# A minibinder for a Devosia YbjN domain-containing protein

The target, a YbjN domain-containing protein from Devosia: MKLSSILAGSALAVVLATTAQAQTLLKGSDTAEILNIARGYGAATLTTNSAGDPEISGKINGISYYVYFMNCTDNETCADLNFYLGFLDLKPSLEKINSWNYDKRFSRAYIDQDGDAGVEMDVDLEHGVSPEFLDDQFSIWNQVVKQFSEHVGYK

The starting binder, 63 residues long: MRRRREEEIMRIIFKLFRKADEEGEEAALEYIEQHLKPKYSPEDVEEMKEAVRKAVESGIFSV

Here is the predicted structure of the unmutated complex.
């Protein structure tokens, strides 16, 4: 059928239009898109803290975590993200925490001021990042949440 | 760069949210009274309690 061949040529032009979107960079002001990425890894909601800055409350494998939007101007132009997971009254040894930091990349774990386990990951958004880059950061965080929780004996 | 006091309080509040989600609001408030009140200012303790109450009221961790 001649119509099928003509449509193939038109589809090529449409593909070129979509490649322009693939060059769009995400910054901290792109809260809806960042939330959409988080939702690829479990339930997530966008909230605001008492200072008016955005935050994402999420769950990965039933484990709650937070994404803080950091270094914000006018509560919306935020320079970086801080991924956080902490466990009230879960108090591993310093040796246990050090073994995580020695063996694992991309995160930092610690014992906080109350002796509780915590782990964080920071992602710089100052100059914009591709959506694929940010999705990879959430993919890394997905593994951190699962593995750190097991490492410190939460699940 | 030093961790600011505000960040410390945010982290404590997050940990309390987990306790409230898993064991209920009263368990988290009791934990604040028993374990955090001796260590933190009255202003910080009140902020922690208010945050827990608001989170439970809003259903932020009900999924």
């Amino acid at each position: 059928m001649k119509l099928s061949s003509i449509l193939a040529g038109s589809a090529l032009a449409v593909v070129l239009a979509t490649t322009a979107q693939a060059q769009t960079l995400l910054k901290g002001s792109d809260t809806a898109e960042i939330l959409n990425i988080a939702r690829g890894y479990g339930a997530a909601t966008l909230t605001t803290n008492s200072a008016g800055d955005p935050e994402i409350s999420g769950k990965i494998n039933g484990i709650s975590y937070y994404v803080y939007f950091m270094n914000c101007t006018d509560n919306e132009t935020c320079a970086d993200l801080n991924f956080y997971l902490g466990f009230l009254d879960l108090k591993p040894s310093l040796e246990k925490i050090n073994s995580w930091n020695y063996d694992k990349r991309f995160s930092r774990a610690y014992i906080d001021q109350d002796g509780d386990a915590g782990v964080e990951m920071d992602v710089d958004l100052e100059h914009g990042v591709s959506p694929e880059f940010l999705d990879d950061q959430f993919s890394i965080w997905n593994q951190v949440v699962k593995q750190f929780s097991e490492h410190v004996g939460y699940k | 760069m030093r961790r600011r006091r505000e960040e410390e309080i945010m982290r404590i509040i997050f940990k309390l949210f987990r306790k409230a989600d898993e064991e209920g609001e009263e368990a988290a408030l009791e934990y604040i009274e028993q374990h955090l009140k001796p260590k933190y200012s009255p202003e910080d303790v009140e902020e922690m309690k208010e945050a827990v109450r608001k989170a439970v009221e809003s259903g932020i961790f009900s999924v």

The binder lays helix 1 across target strands carrying Y66, Y68 and Y84, while helix 2 reaches the loops around target L88 and D114. None of these binders has been made or assayed, so every structure and outcome is a prediction. Each design modifies the best so far, the incumbent.

## Helix 1 and its neighbours

Q: Binder S58, in helix 3, has no lasting contact with the target. What does S58I do?

A: Predicted binding is essentially unchanged, and the incumbent stays. Isoleucine finds no partner either.

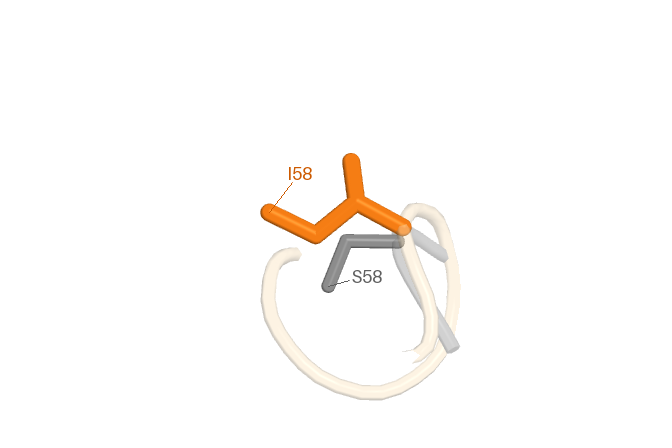
S58I, with the old side chain gray and the new orange; target residues, blue in other close-ups, are too distant to appear. Dashes in these pictures mark polar contacts in a single prediction; the discussion ignores those that don't recur across predictions.

Q: Binder L36, in helix 2, also lacks a steady partner. What about L36K?

A: The model finds binding far less likely and cannot place the binder reliably. Target contacts do not explain this loss.

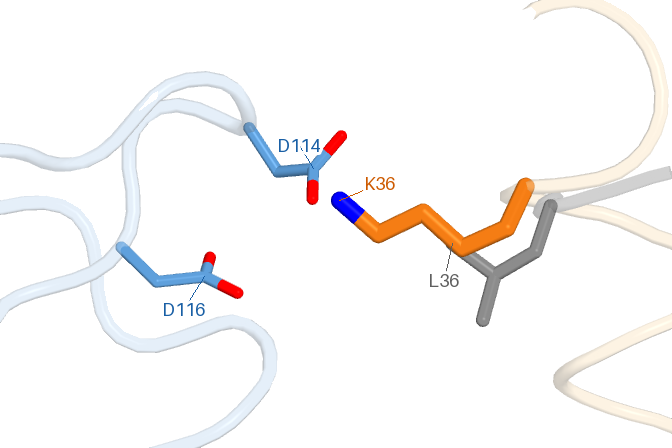
L36K, overlaid on the earlier pose, with target D114 and D116.

Q: In helix 1, K15 lies against target G86, F87 and L88 and forms salt bridges with D112 and D116. Binder D21 pairs with target K59. How does K15Y/D21S fare?

A: It is a much poorer predicted binder, with no dependable docked position. Lost charge pairing is a plausible cause, though either substitution could be responsible.

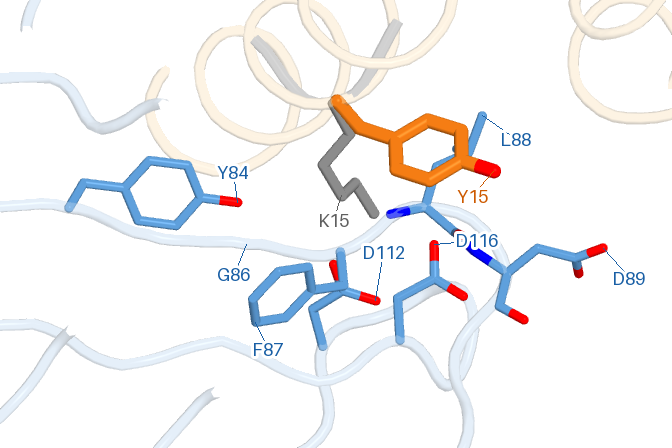
K15Y, overlaid on the earlier pose, with target L88, D112 and D116.

Q: Binder M10 touches target Y68, and helix 2's Y31 touches target L88 and D89. Binder R11 rests on target Y68 and Y84, hydrogen-bonds to N82 and pairs with E120. What follows from M10F/R11A/Y31L?

A: Predicted binding weakens greatly, and the placement becomes uncertain. Removing the well-connected arginine may matter, but its effect is not isolated.

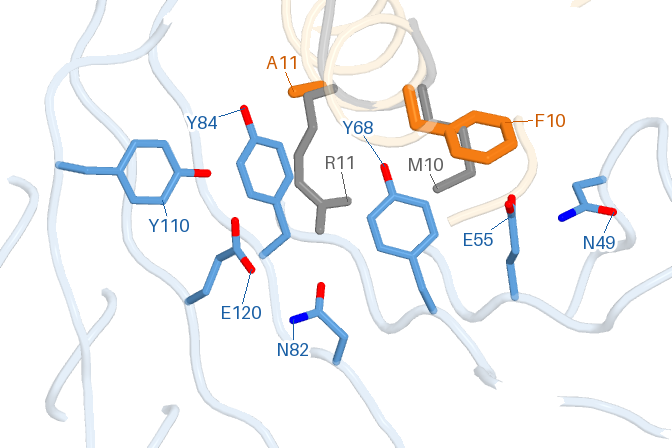
R11A and M10F, overlaid on the earlier pose, with target Y68, Y84 and E120.

Q: Just before helix 1, binder E7 grazes target M70. Binder M10 touches target Y68, and binder F14 spreads over target S64 to Y66 and Y84 to G86. What about E7D/M10Y/F14A?

A: This is a better predicted binder and becomes the incumbent. D7 still grazes target M70. Y10 meets target N49 and Y68, with hydrogen bonds to S50, the A51 backbone and Y68. A14 touches target Y66 and Y84, while binder F17 and E47 now reach target Y66 and S50, respectively. Tyrosine's polar tip may help, and alanine may let the helix settle differently, but the credit cannot be divided.

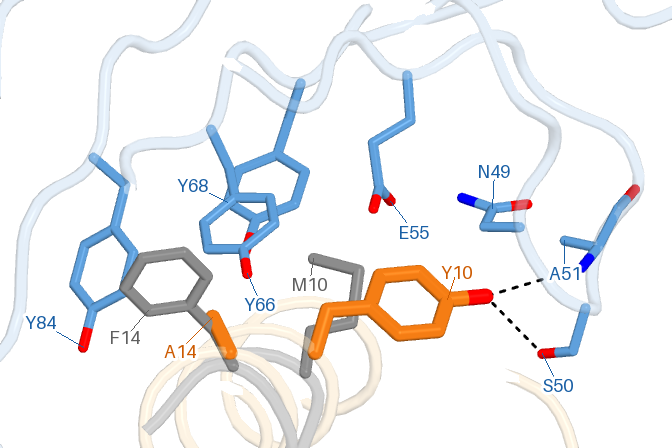
F14A and M10Y with target N49, S50, Y66, Y68 and Y84.

## The end of helix 1 and the periphery

Q: Binder R18 hydrogen-bonds to the backbone of target S64 and G86 and leans on F87 and Y154. Binder F17 touches target Y66, and the terminal V63 touches target A43 and T45. What does F17N/R18K/V63A do?

A: The prediction is about level, so the incumbent stays. N17 hydrogen-bonds to target Y66, K18 loses the bond to target G86, and A63 makes only faint contact. Binder L16 also reaches target L88. Gains and losses may cancel.

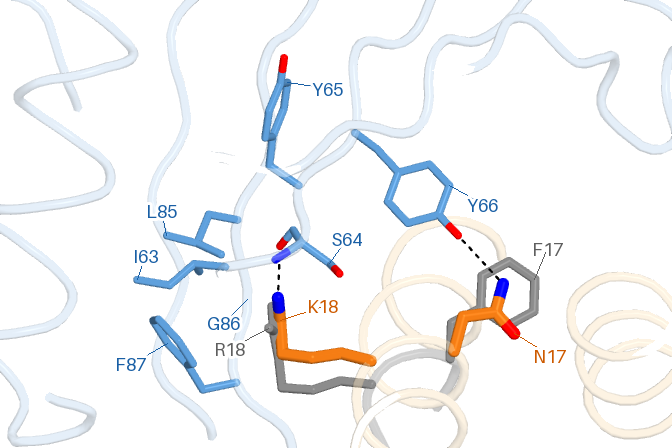
R18K and F17N with target S64, Y66, G86 and F87.

Q: What if R18K comes alone, replacing the arginine bonded to target S64 and G86?

A: It is predicted to weaken binding. Lysine keeps target S64, F87 and Y154 but loses G86, probably because its amine cannot span the backbone as arginine's broad guanidinium group does.

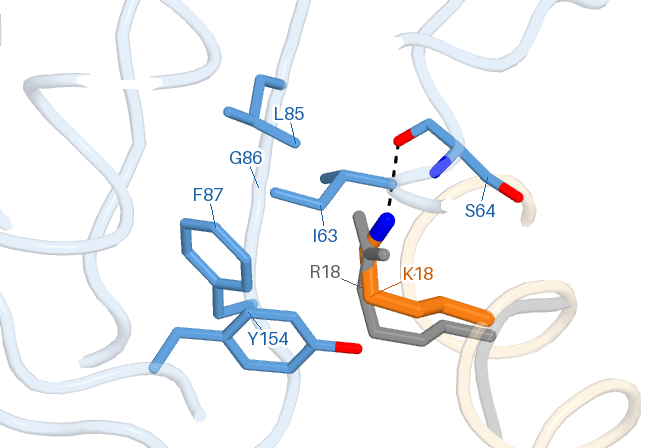
R18K with target S64, G86, F87 and Y154.

Q: Binder E22 hydrogen-bonds to target Y154, a helical turn beyond R18 and its backbone bonds. How does R18L/E22V fare?

A: Binding is less likely, by the model. L18 nestles against target I63, S64, F87 and Y154, while V22 only brushes Y154. Nonpolar contact apparently does not repay the lost hydrogen bonds.

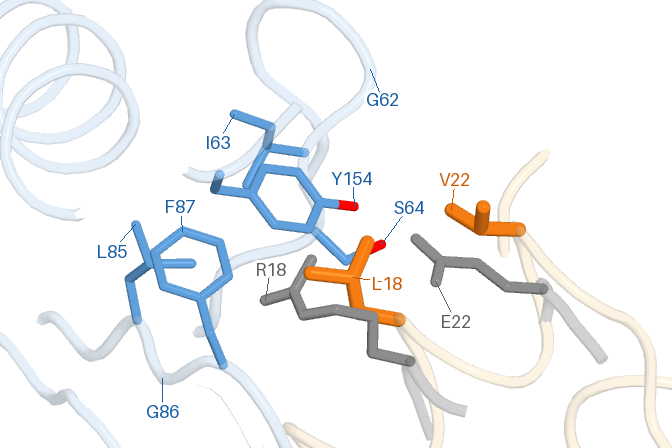
R18L and E22V with target I63, S64, F87 and Y154.

Q: Binder D7 grazes target M70, and binder D21 pairs with target K59. What about D7E/D21N?

A: The result is a poorer predicted binder. E7 sits more fully against target M70, but neutral N21 scarcely reaches target K59, and binder Y40 stops resting on target D114. The lost salt bridge is a likely contributor.

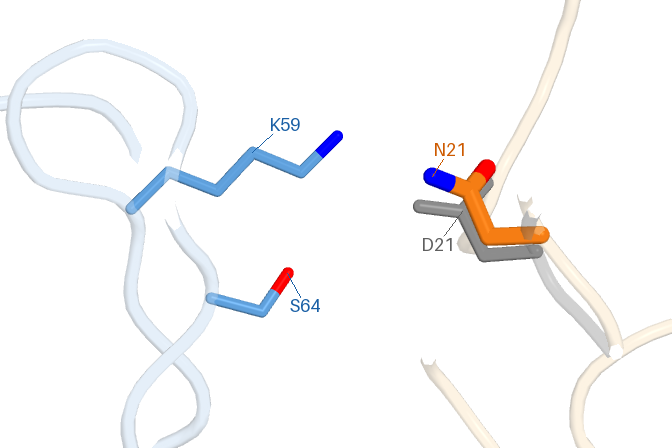
D21N with target K59 and S64.

Q: Binder E57, in helix 3, has no steady target partner. What does E57A do?

A: Predicted binding holds level, and the incumbent remains. Alanine likewise stays out of the interface.

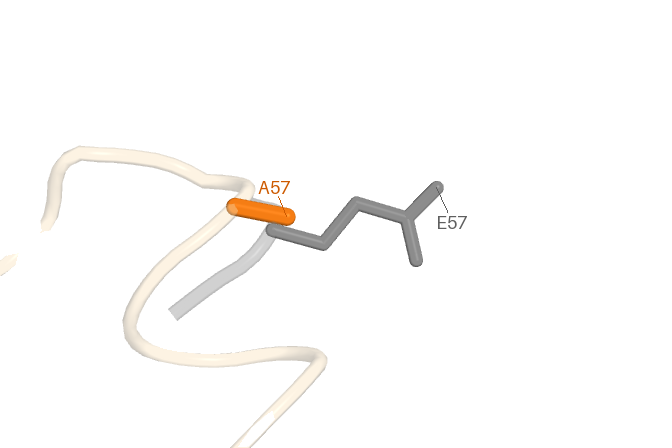
E57A, with no target residue near enough to show.

Q: Binder L36 lightly touches target D114, and F61, in the binder's tail, brushes target K59. What follows from L36R/F61W?

A: Modelled binding weakens. R36 finds no lasting partner, and W61 only skims target E55, S57 and Y66. Binder K37 gains a salt bridge to target D114, among other additions, but binder Y10 and Y40 lose hydrogen bonds to target Y68 and Q113, respectively. The rearrangement may cost more than it returns.

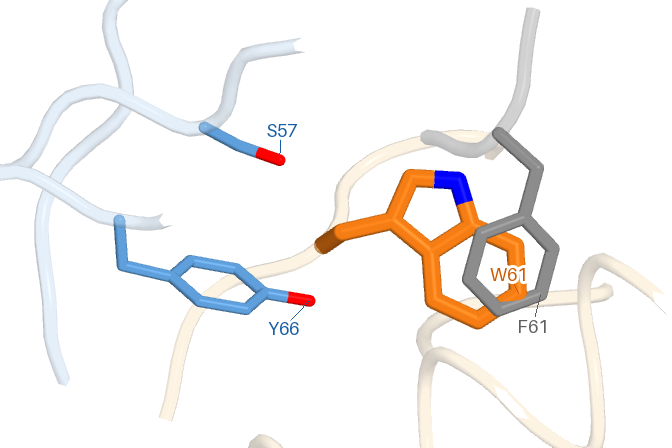
F61W with target S57 and Y66, the old binder overlaid on the new pose.

## Around the target's acidic residues

Q: Binder R11 lies on target Y68 and Y84 and bonds to N82 and E120. How does R11F fare?

A: It is predicted to weaken binding. The ring touches target Y68, Y84 and E120 but offers no hydrogen bond or salt bridge, suggesting that this position needs polar chemistry as well as bulk.

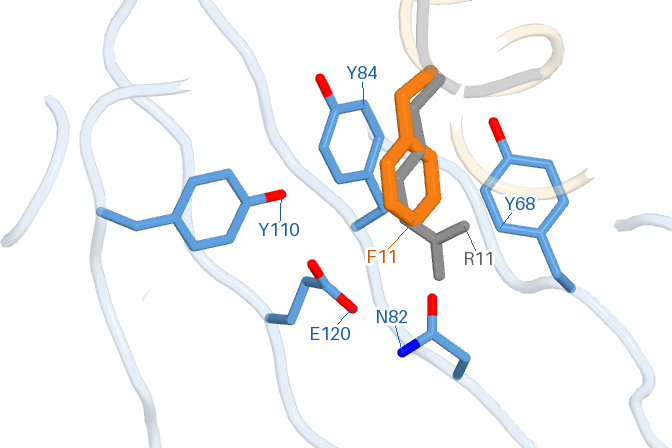
R11F with target Y68, N82, Y84 and E120.

Q: Helix 1's I9 has no steady partner, binder R18 bridges target S64 and G86, and binder L36 grazes target D114. What about I9L/R18K/L36K?

A: This is a poorer predicted binder. L9 remains unengaged, and K36 now pairs with target D114, so that lysine can be accommodated in this setting. K18 trades the backbone bonds for a bond to target Y154, plausibly an unfavorable exchange.

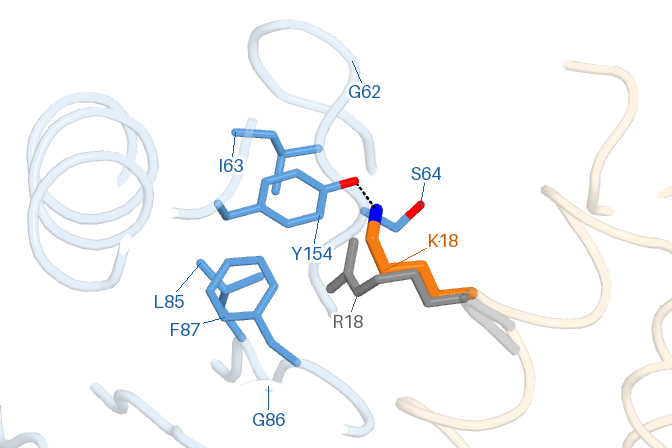
R18K with target S64, G86, F87 and Y154.

Q: Helix 1's E8 brushes target Q113, while binder K15 pairs with target D112 and D116. What does E8T/K15F do?

A: Binding becomes far less likely in the model, which finds no convincing placement. Leaving the target's aspartates without their positive partner may be the cause, although E8T could contribute.

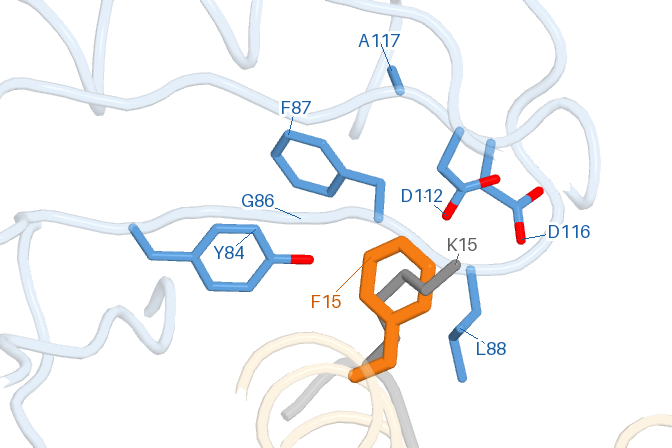
K15F with target F87, L88, D112 and D116.

Q: And K15Q alone, putting a polar amide in place of the lysine paired with target D112 and D116?

A: Predicted binding falls sharply, again without a reliable complex. Tyrosine, phenylalanine and glutamine all lack lysine's charge, and this isolated substitution is the clearest sign that the charge matters.

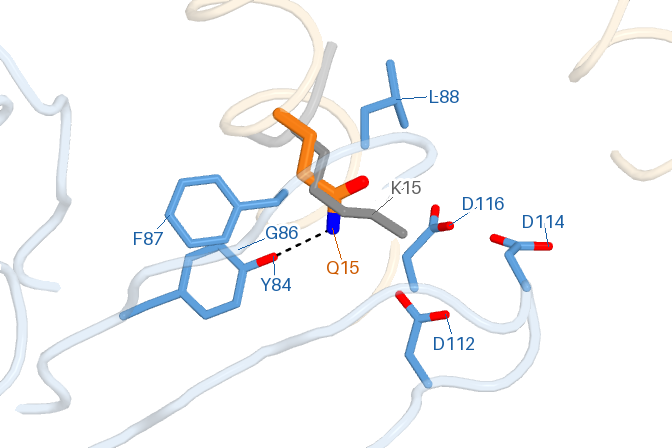
K15Q with target D112, D114 and D116.

## The N-terminal loop and helix 1

Q: Binder E6, in the opening loop, has no lasting target contact. What does E6Q do?

A: It is predicted to strengthen binding, and this design becomes the incumbent. Q6 merely brushes target S50, which explains little. Removing a negative charge near an acidic target may help.

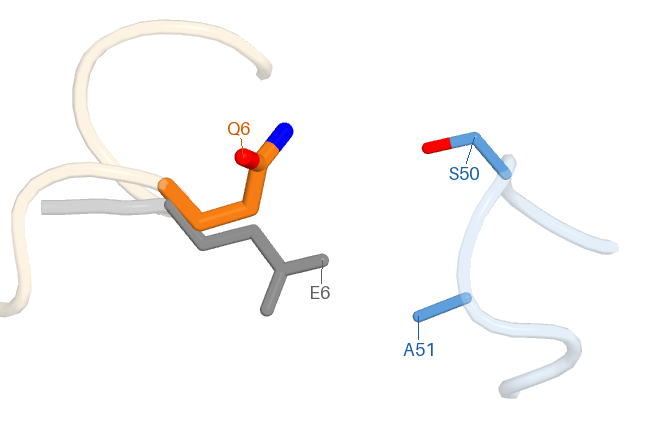
E6Q with target S50 and A51.

Q: Binder R11 bonds to target N82 and E120, binder R18 to target S64 and G86, and binder Y31 touches target L88 and D89. How does R11H/R18N/Y31F fare?

A: It is a far poorer predicted binder. F31 preserves its contacts, but H11 retains only target Y68 and Y84. N18 keeps the backbone bonds yet loses target F87 and Y154. The shorter side chains seem unable to combine bonding and packing as the arginines do.

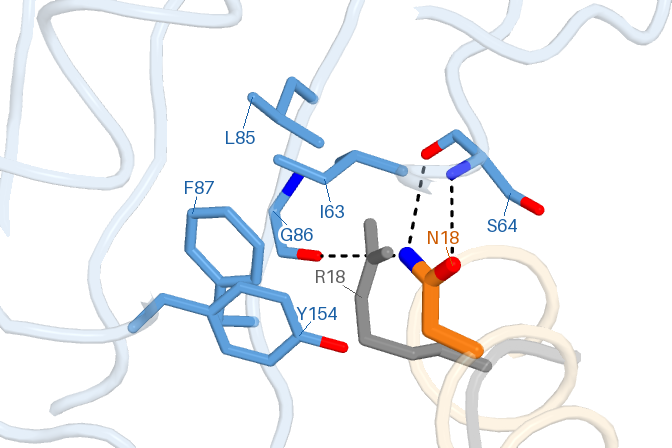
R18N with target S64, G86, F87 and Y154.

Q: With Q6 in place, binder R18 still spans the backbone of target S64 and G86. What does R18K do here?

A: Binding is less likely, by the model. Lysine holds target S64 and F87 but loses G86 and Y154, again suggesting that charge alone is insufficient here.

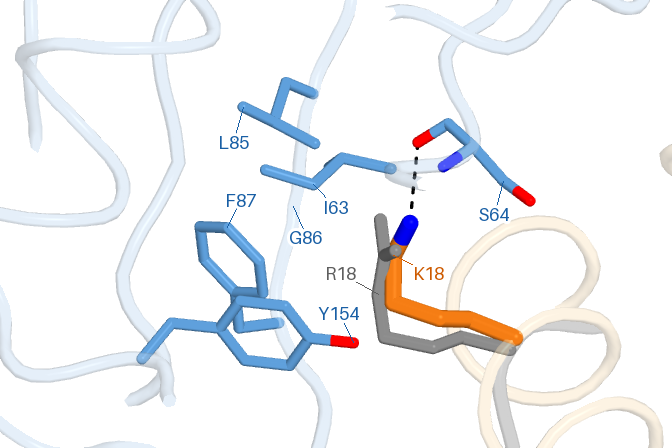
R18K with target S64, G86, F87 and Y154.

Q: In the binder's loop, R3 pairs with target E120 but sits near the positive target R108. Binder F17 rests on target Y66. What about R3L/F17N?

A: Predicted binding strengthens, giving a new incumbent. L3 has no steady contact, N17 hydrogen-bonds to target Y66, and binder Q6 settles against target M70. Binder R5 now sits by target E120 and R108, so the like-charge approach persists. The new hydrogen bond or the rearranged loop could account for the gain.

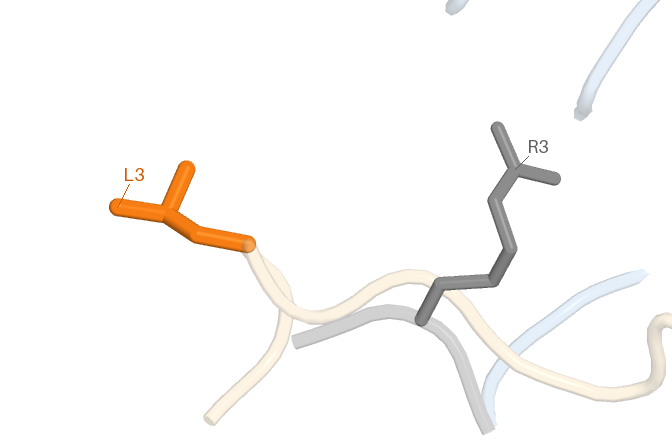
R3L, the old binder overlaid on the new pose, with no target residue near enough to show.

## What this target wants

This last incumbent, carrying R3L/E6Q/E7D/M10Y/F14A/F17N, is the best overall and a far better predicted binder than the start: MRLRRQDEIYRIIAKLNRKADEEGEEAALEYIEQHLKPKYSPEDVEEMKEAVRKAVESGIFSV

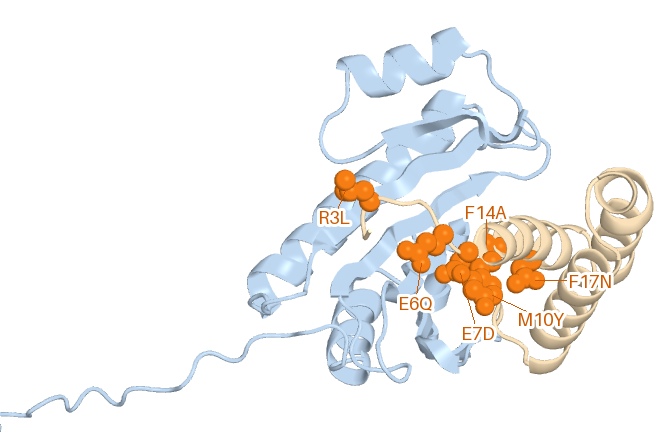
The final complex, target pale blue and binder pale orange, with side chains that differ from the start as orange spheres.

The predictions favor an interface carried by helix 1 and its long, positive side chains. Single substitutions support lysine at 15 for target D112 and D116, arginine at 11 for target Y68, Y84 and E120, and arginine at 18 for the target's S64 and G86 backbone and the rings of F87 and Y154. They also favor glutamine over glutamate at binder position 6.

Grouped substitutions give less certain support to tyrosine at 10 near target S50 and Y68, a small residue at 14, asparagine at 17 facing target Y66, and an acid at 21 facing target K59. The changes tried at binder positions 57 and 58 make little difference. By the model, the things to avoid are removing the charge at 15, above all, and trading the polar bonds at 11 or 18 for hydrophobic contact alone.